Designing a minibinder against ureidoglycolate hydrolase

A tryptophan on a beta strand, with a lysine two residues along, marked our site on the target, ureidoglycolate hydrolase from a Rhodospirillaceae bacterium. Every structure and binding outcome here was a computed estimate, plausible perhaps, but never measured.

The target sequence: MAHPLYNSVMETITARAINADFFAPYGQLLDVPEKPGRYDFQAELFNGRADAKPNLLLVRANAQSLPLDMKLMECHPKSSQAFFPLDVQRYLVLVCPKTADGEPDTARLDAFIVGGAQGINYNPGTWHHPLTVLEGVGRFAALVWENHSAADTVWYKLAAEQRVRIEA

The 74-residue starting binder: VEGLLPYAEDEEDRQSAAVVEAIFTEDHLERARQAYRRGKTQEIIDVLREASNGFLSPVHLPVNARFLEKAFAA

Predicted complex (target, then binder):
């Protein structure tokens, strides 16, 4: 009896505002300081495959309401992945560390709300959920190295006990 | 949705099943199956794009044709 009741209760977390220190295990916050200047991220962009090419892609996504029940994660083991807001108010970033076996450790999920003036870059192999637009229609550019094979992305379907509900 | 994993024969199929099970509602699955029965490949692609909310590649979907045929023919 206790086991079935335990497995039927989904953990709930509250999303919080992103900052560079909290996001540092996962990648970099792409935020332009107030001082005019050029701010390079060349050292943080990564391609781990000789036959992959940079894919500068565009996304148009509709808003989704919170709470969100997270059921799926993905990672790109051989590439960083940057997202640059083109036109979005707020979006949700869901990331977590790896277990010892390299799987998503959703007990330690971080949920961040990000504003439209800030982008993100995921380190290679960072477990994440696809970005979730929170209002209206969101538009992004993204940069990721791909060879358009199934090896570009590893998908992970969360078991019932791994699933997390995210609320504002 | 649930129940697509039994149609998987290899790791690529299992990846495909994971994605579809996570993002499809029952309505998406029924629409994809009806489109398959009618031979409407573009409609299947449209359902996949709708369910993914634009974040899956329309050129390289993580779902192979052999798996789609088995899972959507049911």
């Amino acid at each position: 009896m206790a086991h079935p009741l335990y497995n039927s209760v989904m953990e709930t977390i509250t999303a919080r505002a992103i900052n560079a220190d909290f996001f540092a295990p996962y990648g970099q916050l792409l935020d332009v300081p107030e001082k005019p200047g050029r701010y390079d991220f060349q050292a943080e962009l990564f391609n781990g495959r000789a036959d992959a090419k940079p894919n500068l892609l565009l996304v148009r996504a509709n808003a989704q309401s919170l709470p969100l029940d997270m059921k799926l994660m993905e990672c790109h083991p051989k590439s960083s992945q940057a997202f640059f807001p083109l036109d979005v108010q707020r979006y949700l970033v869901l990331v977590c560390p790896k277990t010892a076996d390299g799987e998503p450790d959703t007990a330690r999920l971080d949920a961040f709300i990000v504003g439209g003036a800030q982008g993100i870059n995921y380190n290679p192999g960072t477990w994440h959920h696809p970005l979730t637009v929170l209002e209206g229609v969101g538009r992004f550019a993204a940069l990721v190295w791909e060879n358009h094979s199934a090896a570009d992305t590893v998908w992970y379907k969360l078991a019932a006990e791994q699933r997390v509900r995210i609320e504002a | 949705v649930e129940g697509l994993l039994p149609y998987a024969e290899d790791e690529e199929d299992r990846q495909s099943a994971a994605v579809v099970e996570a993002i499809f509602t029952e309505d998406h699955l029924e629409r994809a199956r009806q489109a398959y029965r009618r031979g409407k490949t573009q409609e299947i692609i449209d359902v996949l794009r709708e369910a993914s909310n634009g974040f899956l590649s329309p050129v390289h979907l993580p779902v192979n044709a052999r798996f789609l045929e088995k899972a959507f023919a049911a």

That tryptophan, the target's Trp155, was initially surrounded by the binder's Gln15, Val19, Leu56 and Pro62, while the target's Lys157 formed salt bridges with the binder's Glu2 and Glu21. All mutations were made in the binder, each time on the best design so far, the parent.

1. Alanine 18 to glutamine and alanine 22 to arginine changed the first helix. Ala18 had grazed the target's Leu72 and Lys157, and Ala22 had rested against its Lys71 and Leu72. The mutations greatly weakened predicted binding. No reliable bound arrangement emerged, perhaps because the longer side chains crowded the interface or arginine repelled the nearby lysines.

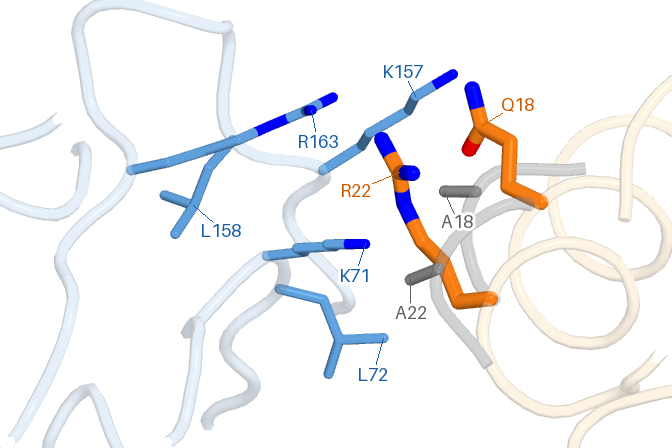
Alanine 18 to glutamine and alanine 22 to arginine, with old side chains gray, new ones orange, and target residues including Lys71, Leu72 and Lys157 blue. Here and below, any dashes link polar atoms that lie close in one sampled model; the text goes by what most predictions agree on, which may be fewer bonds.

2. Glutamate 21 to aspartate came with glycine 54 to glutamate. Glu21 had paired with the target's Lys157, and Gly54, in a loop, had brushed the target's Val59 and Arg60. The result was a looser predicted binder than the parent. Asp21 kept the salt bridge, but the binder shifted, Glu54 skimmed the target's Gln64 and Leu131, and the binder's Asn53 lost its contacts. The loop may have needed glycine's flexibility.

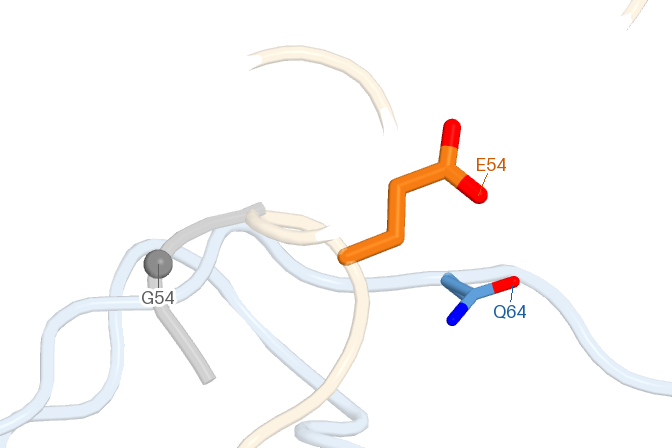
Glycine 54 to glutamate near target Gln64, with the old binder laid onto the new pose.

3. Leucine 5 to alanine accompanied alanine 18 to aspartate. Leu5 had made no lasting contact, and Ala18 only faint ones. Predicted engagement of the target intensified greatly, and this variant became the parent. Ala5 also lacked a partner, while Asp18 lay against the target's Lys157. Opposite charges may have helped, but the gain could equally have come from position 5.

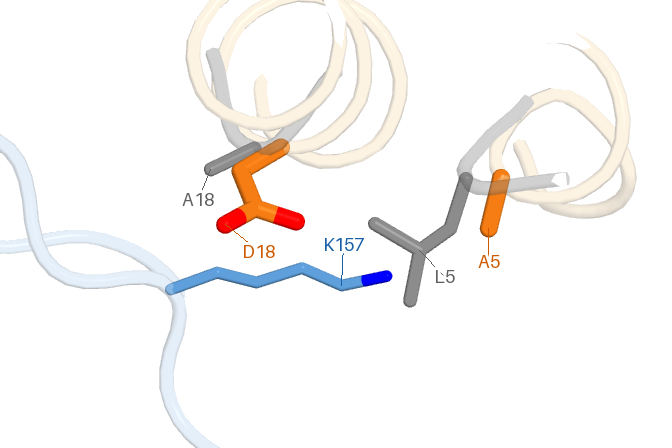
Leucine 5 to alanine and alanine 18 to aspartate, with target Lys157.

4. Next came aspartate 18 to asparagine and asparagine 53 to phenylalanine. Asp18 had touched the target's Lys157; Asn53 had sat against its Ala61 and hydrogen-bonded to the backbone of its Asn62. The pair made modelled binding much weaker. Asn18 kept the lysine contact, but Phe53 met the target's Gln64 instead. Its ring could not supply the hydrogen bond, a likely cost.

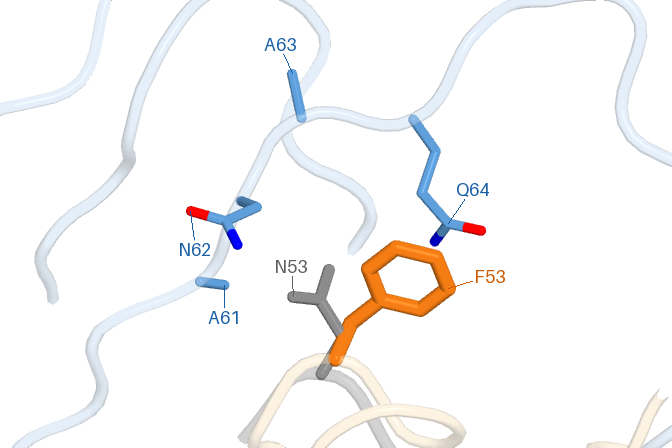
Asparagine 53 to phenylalanine beside target Ala61, Asn62 and Gln64.

5. Leucine 56 to lysine and valine 59 to isoleucine altered residues touching the target's Trp155 and His148, respectively. When they entered the parent, predicted binding was weakened. Both contacts survived, leaving the cause unclear, although a charged lysine may have suited the tryptophan ring less than leucine did.

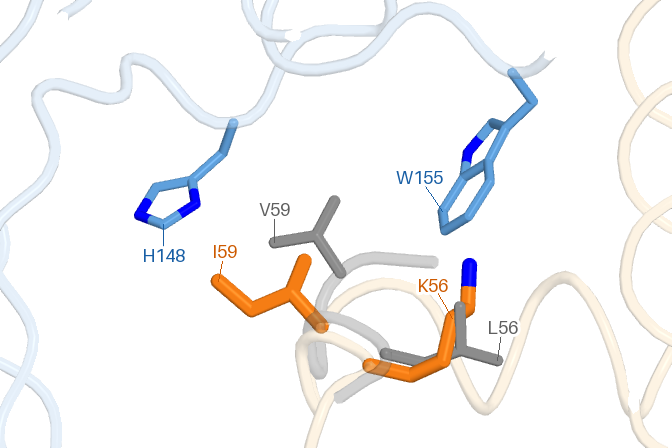
Leucine 56 to lysine and valine 59 to isoleucine, with target His148 and Trp155.

6. Alanine 22 to tryptophan was paired with phenylalanine 55 to methionine. Ala22 had met the target's Lys71 and Leu72, and Phe55 had nestled among the target's Val59, Ala61, Pro130 and Leu131. With both mutations, the complex was expected to be less stable. Trp22 reached the target's Leu72, His129, Pro130 and Trp155, but Met55 retained only Pro130, suggesting that the aromatic ring had covered that hydrophobic patch better.

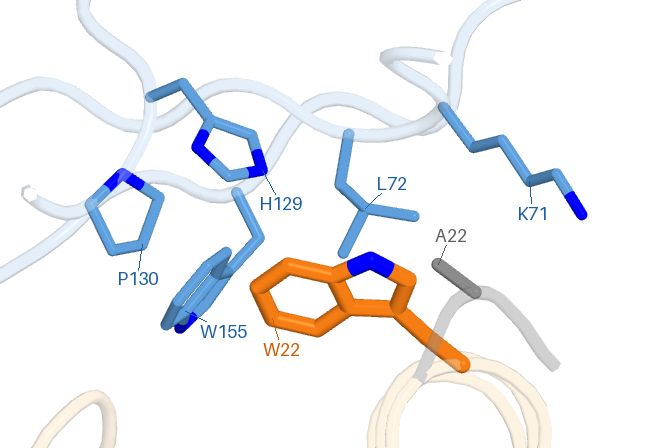
Alanine 22 to tryptophan among target Lys71, Leu72, His129, Pro130 and Trp155.

7. Glutamine 15 to methionine and alanine 22 to leucine followed. Gln15 had leaned on the target's Trp155, and Ala22 on its Lys71 and Leu72. These mutations sharply weakened computed binding. The binder could not be placed with confidence, so crowding at position 22 was only a guess.

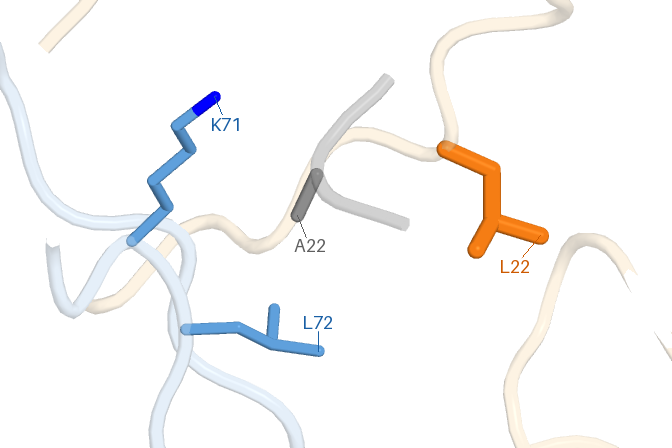
Alanine 22 to leucine near target Lys71 and Leu72, with the variant laid onto the earlier design's pose.

8. Aspartate 18 to alanine came with proline 62 to arginine. Asp18 had touched the target's Lys157, while Pro62, in the fourth helix, had no steady partner in this parent. The variant was a tighter predicted binder and became the new parent. Ala18 made only glancing contacts and Arg62 no stable ones, but the binder's Val59 gained the target's Ser149. The binder's His60 reached the target's Thr153 and hydrogen-bonded to the backbone of its Ala150. Replacing proline may have let that helix settle, though neither mutation was tested alone.

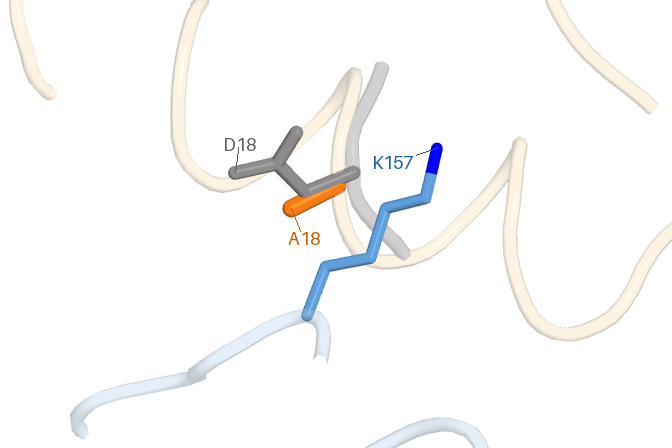
Aspartate 18 to alanine beside target Lys157.

9. Valine 19 to methionine and asparagine 53 to glutamine lengthened two side chains. Val19 had contacted the target's Trp155, and Asn53 its Ala61 and Asn62. Predicted engagement waned steeply. Met19 stayed on the tryptophan, while Gln53 hydrogen-bonded to the target's Gln64 instead, possibly because its amide overshot the original backbone partner.

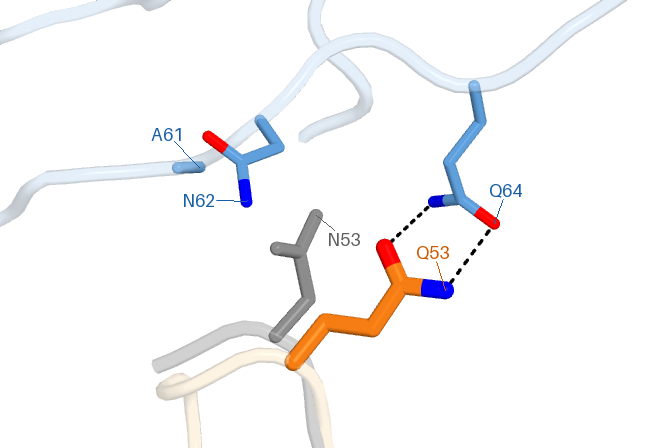
Asparagine 53 to glutamine with target Ala61, Asn62 and Gln64.

10. Glutamate 21 to histidine and leucine 56 to phenylalanine replaced partners of the target's Lys157 and Trp155, respectively. They made predicted binding weaker. Phe56 still met the tryptophan, but His21 hardly reached the lysine, and the binder's Glu2 lost its salt bridge too. The missing charge pairing probably contributed.

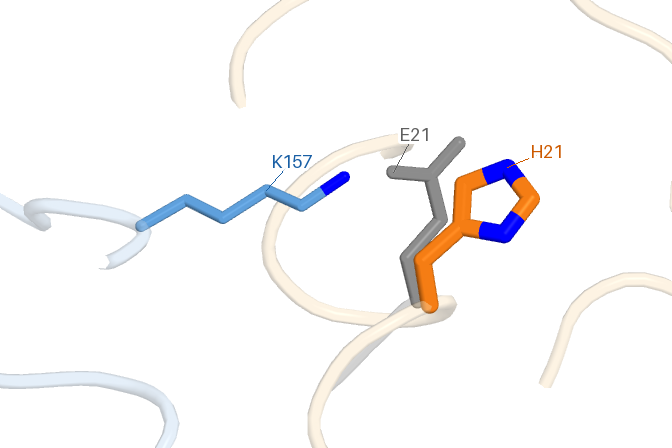
Glutamate 21 to histidine beside target Lys157.

11. Alanine 18 to leucine joined alanine 22 to aspartate. Ala18 had skimmed the target's Leu72 and Lys157, and Ala22 had abutted its Lys71 and Leu72. Once these were introduced, modelled binding was weakened. Leu18 pressed against Lys157 and Asp22 kept only Leu72. The binder's Glu2 lost its bridge to Lys157 and Glu21 its close packing there, perhaps because leucine intruded.

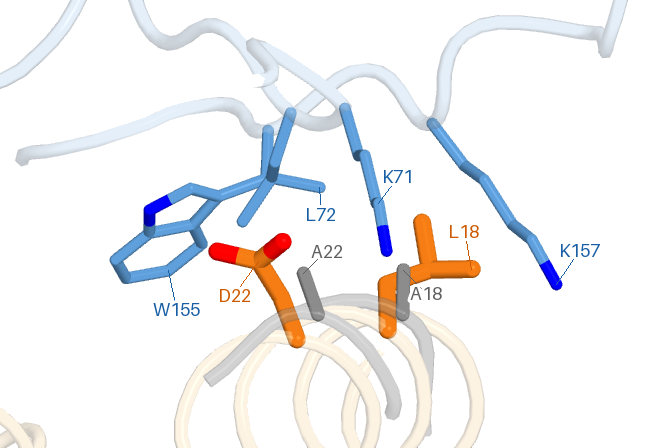
Alanine 18 to leucine and alanine 22 to aspartate, with target Lys71, Leu72, Trp155 and Lys157.

12. Alanine 5 to methionine was combined with alanine 18 to leucine. Ala5 had lacked a regular partner, and Ala18 had lightly touched the target's Leu72 and Lys157. Given these mutations, the complex was predicted to be less stable. Leu18 again met the lysine and Met5 found no lasting contact, so the contacts did not explain the loss.

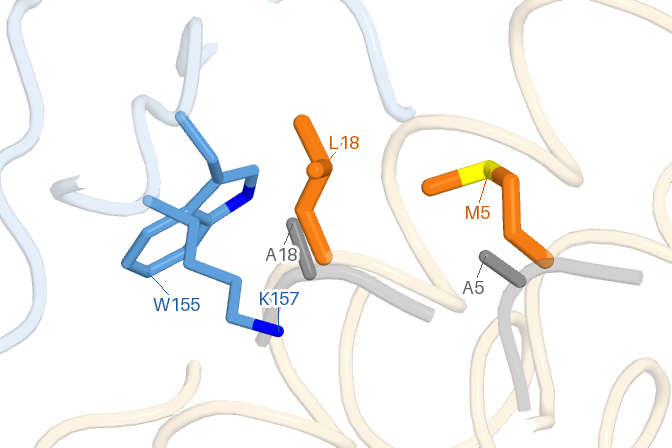
Alanine 5 to methionine and alanine 18 to leucine, with target Trp155 and Lys157.

13. Valine 19 to phenylalanine and alanine 22 to tryptophan put rings where Val19 had met the target's Trp155 and Ala22 its Lys71 and Leu72. They greatly weakened predicted binding. Both rings kept those partners, but the binder's Gln15 lost Trp155, while its Glu2 and Glu21 lost contacts with Lys157. The added bulk may have nudged the first helix away.

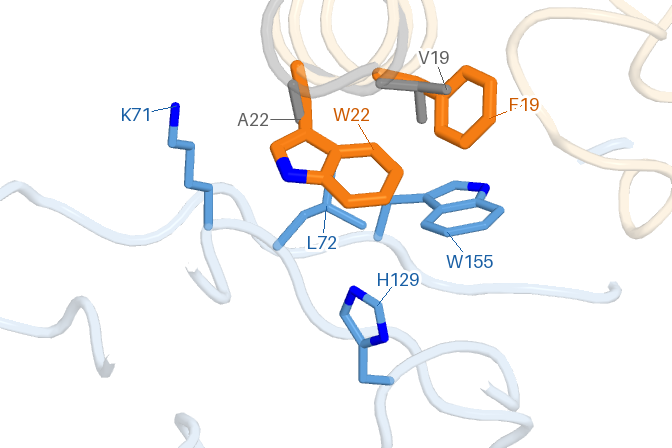
Valine 19 to phenylalanine and alanine 22 to tryptophan, with target Lys71, Leu72, His129 and Trp155.

14. Glutamate 21 to phenylalanine came with asparagine 53 to serine. Glu21 had bridged to the target's Lys157, and Asn53 had held its Ala61 and Asn62. This was a far looser predicted binder than the parent. Both new residues scarcely reached the target, and the loss of the lysine's salt bridges and the backbone hydrogen bond offered a likely explanation.

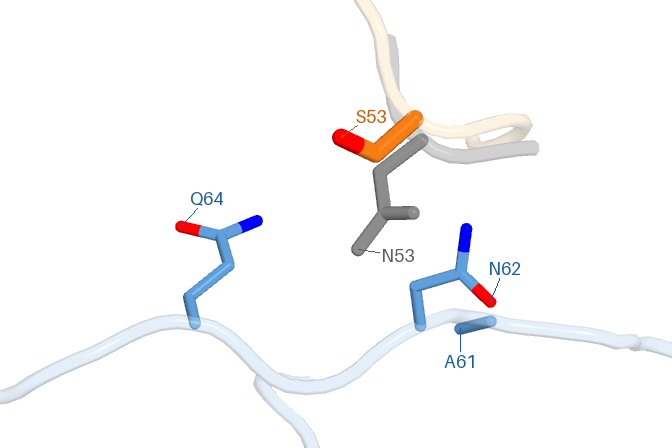
Asparagine 53 to serine near target Ala61, Asn62 and Gln64.

15. Alanine 18 to asparagine accompanied leucine 56 to proline. Ala18 had brushed the target's Leu72 and Lys157, and Leu56 had rested on its Trp155. Computed engagement waned sharply. Asn18 touched the lysine, but Pro56 held no steady contact. Proline may have both uncovered the tryptophan and distorted the binder's loop.

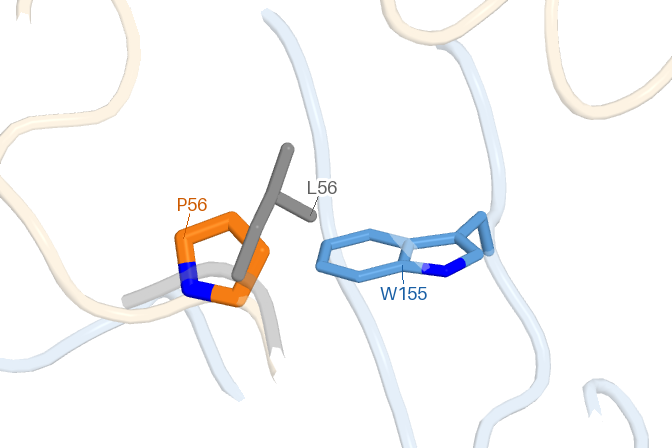
Leucine 56 to proline beside target Trp155.

The best design was variant 8: VEGLAPYAEDEEDRQSAAVVEAIFTEDHLERARQAYRRGKTQEIIDVLREASNGFLSPVHLRVNARFLEKAFAA

Its predicted binding was far better than the starting binder's, and its interface was modelled with confidence. Since position 18 had returned to alanine, it carried only leucine 5 to alanine and proline 62 to arginine. Neither new residue touched the target steadily, so any benefit was presumably indirect.

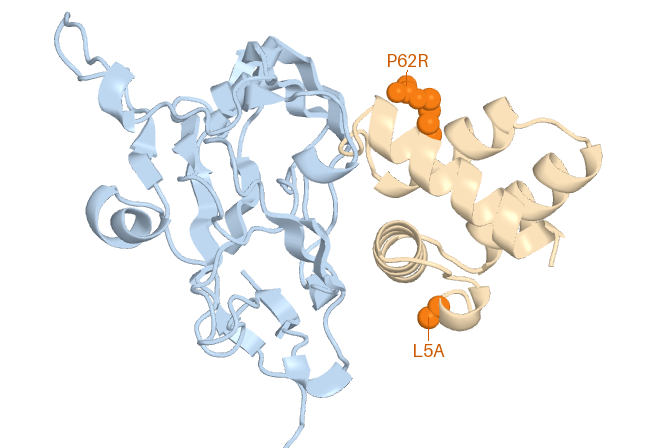
The whole final complex, with the target pale blue, the binder pale orange, and the changed side chains, Ala5 and Arg62, as orange spheres.

So what did this target want? The predictions favored surrounding its Trp155 with the binder's aliphatic Val19 and Leu56, plus Gln15 for a backbone hydrogen bond. They favored acidic residues at binder positions 2 and 21 for the target's Lys157, a short amide at 53 for its Asn62 backbone, and an aromatic ring at 55 for its hydrophobic patch. The binder's Val59 and His60 held the target's stretch from His148 to Trp155.

Because mutations came in pairs, these preferences remained inferences. Still, the predictions favored keeping binder position 22 small, and avoiding bulk at 18 and 19, lysine or proline at 56, and any replacement that cost Asn53 its hydrogen bond.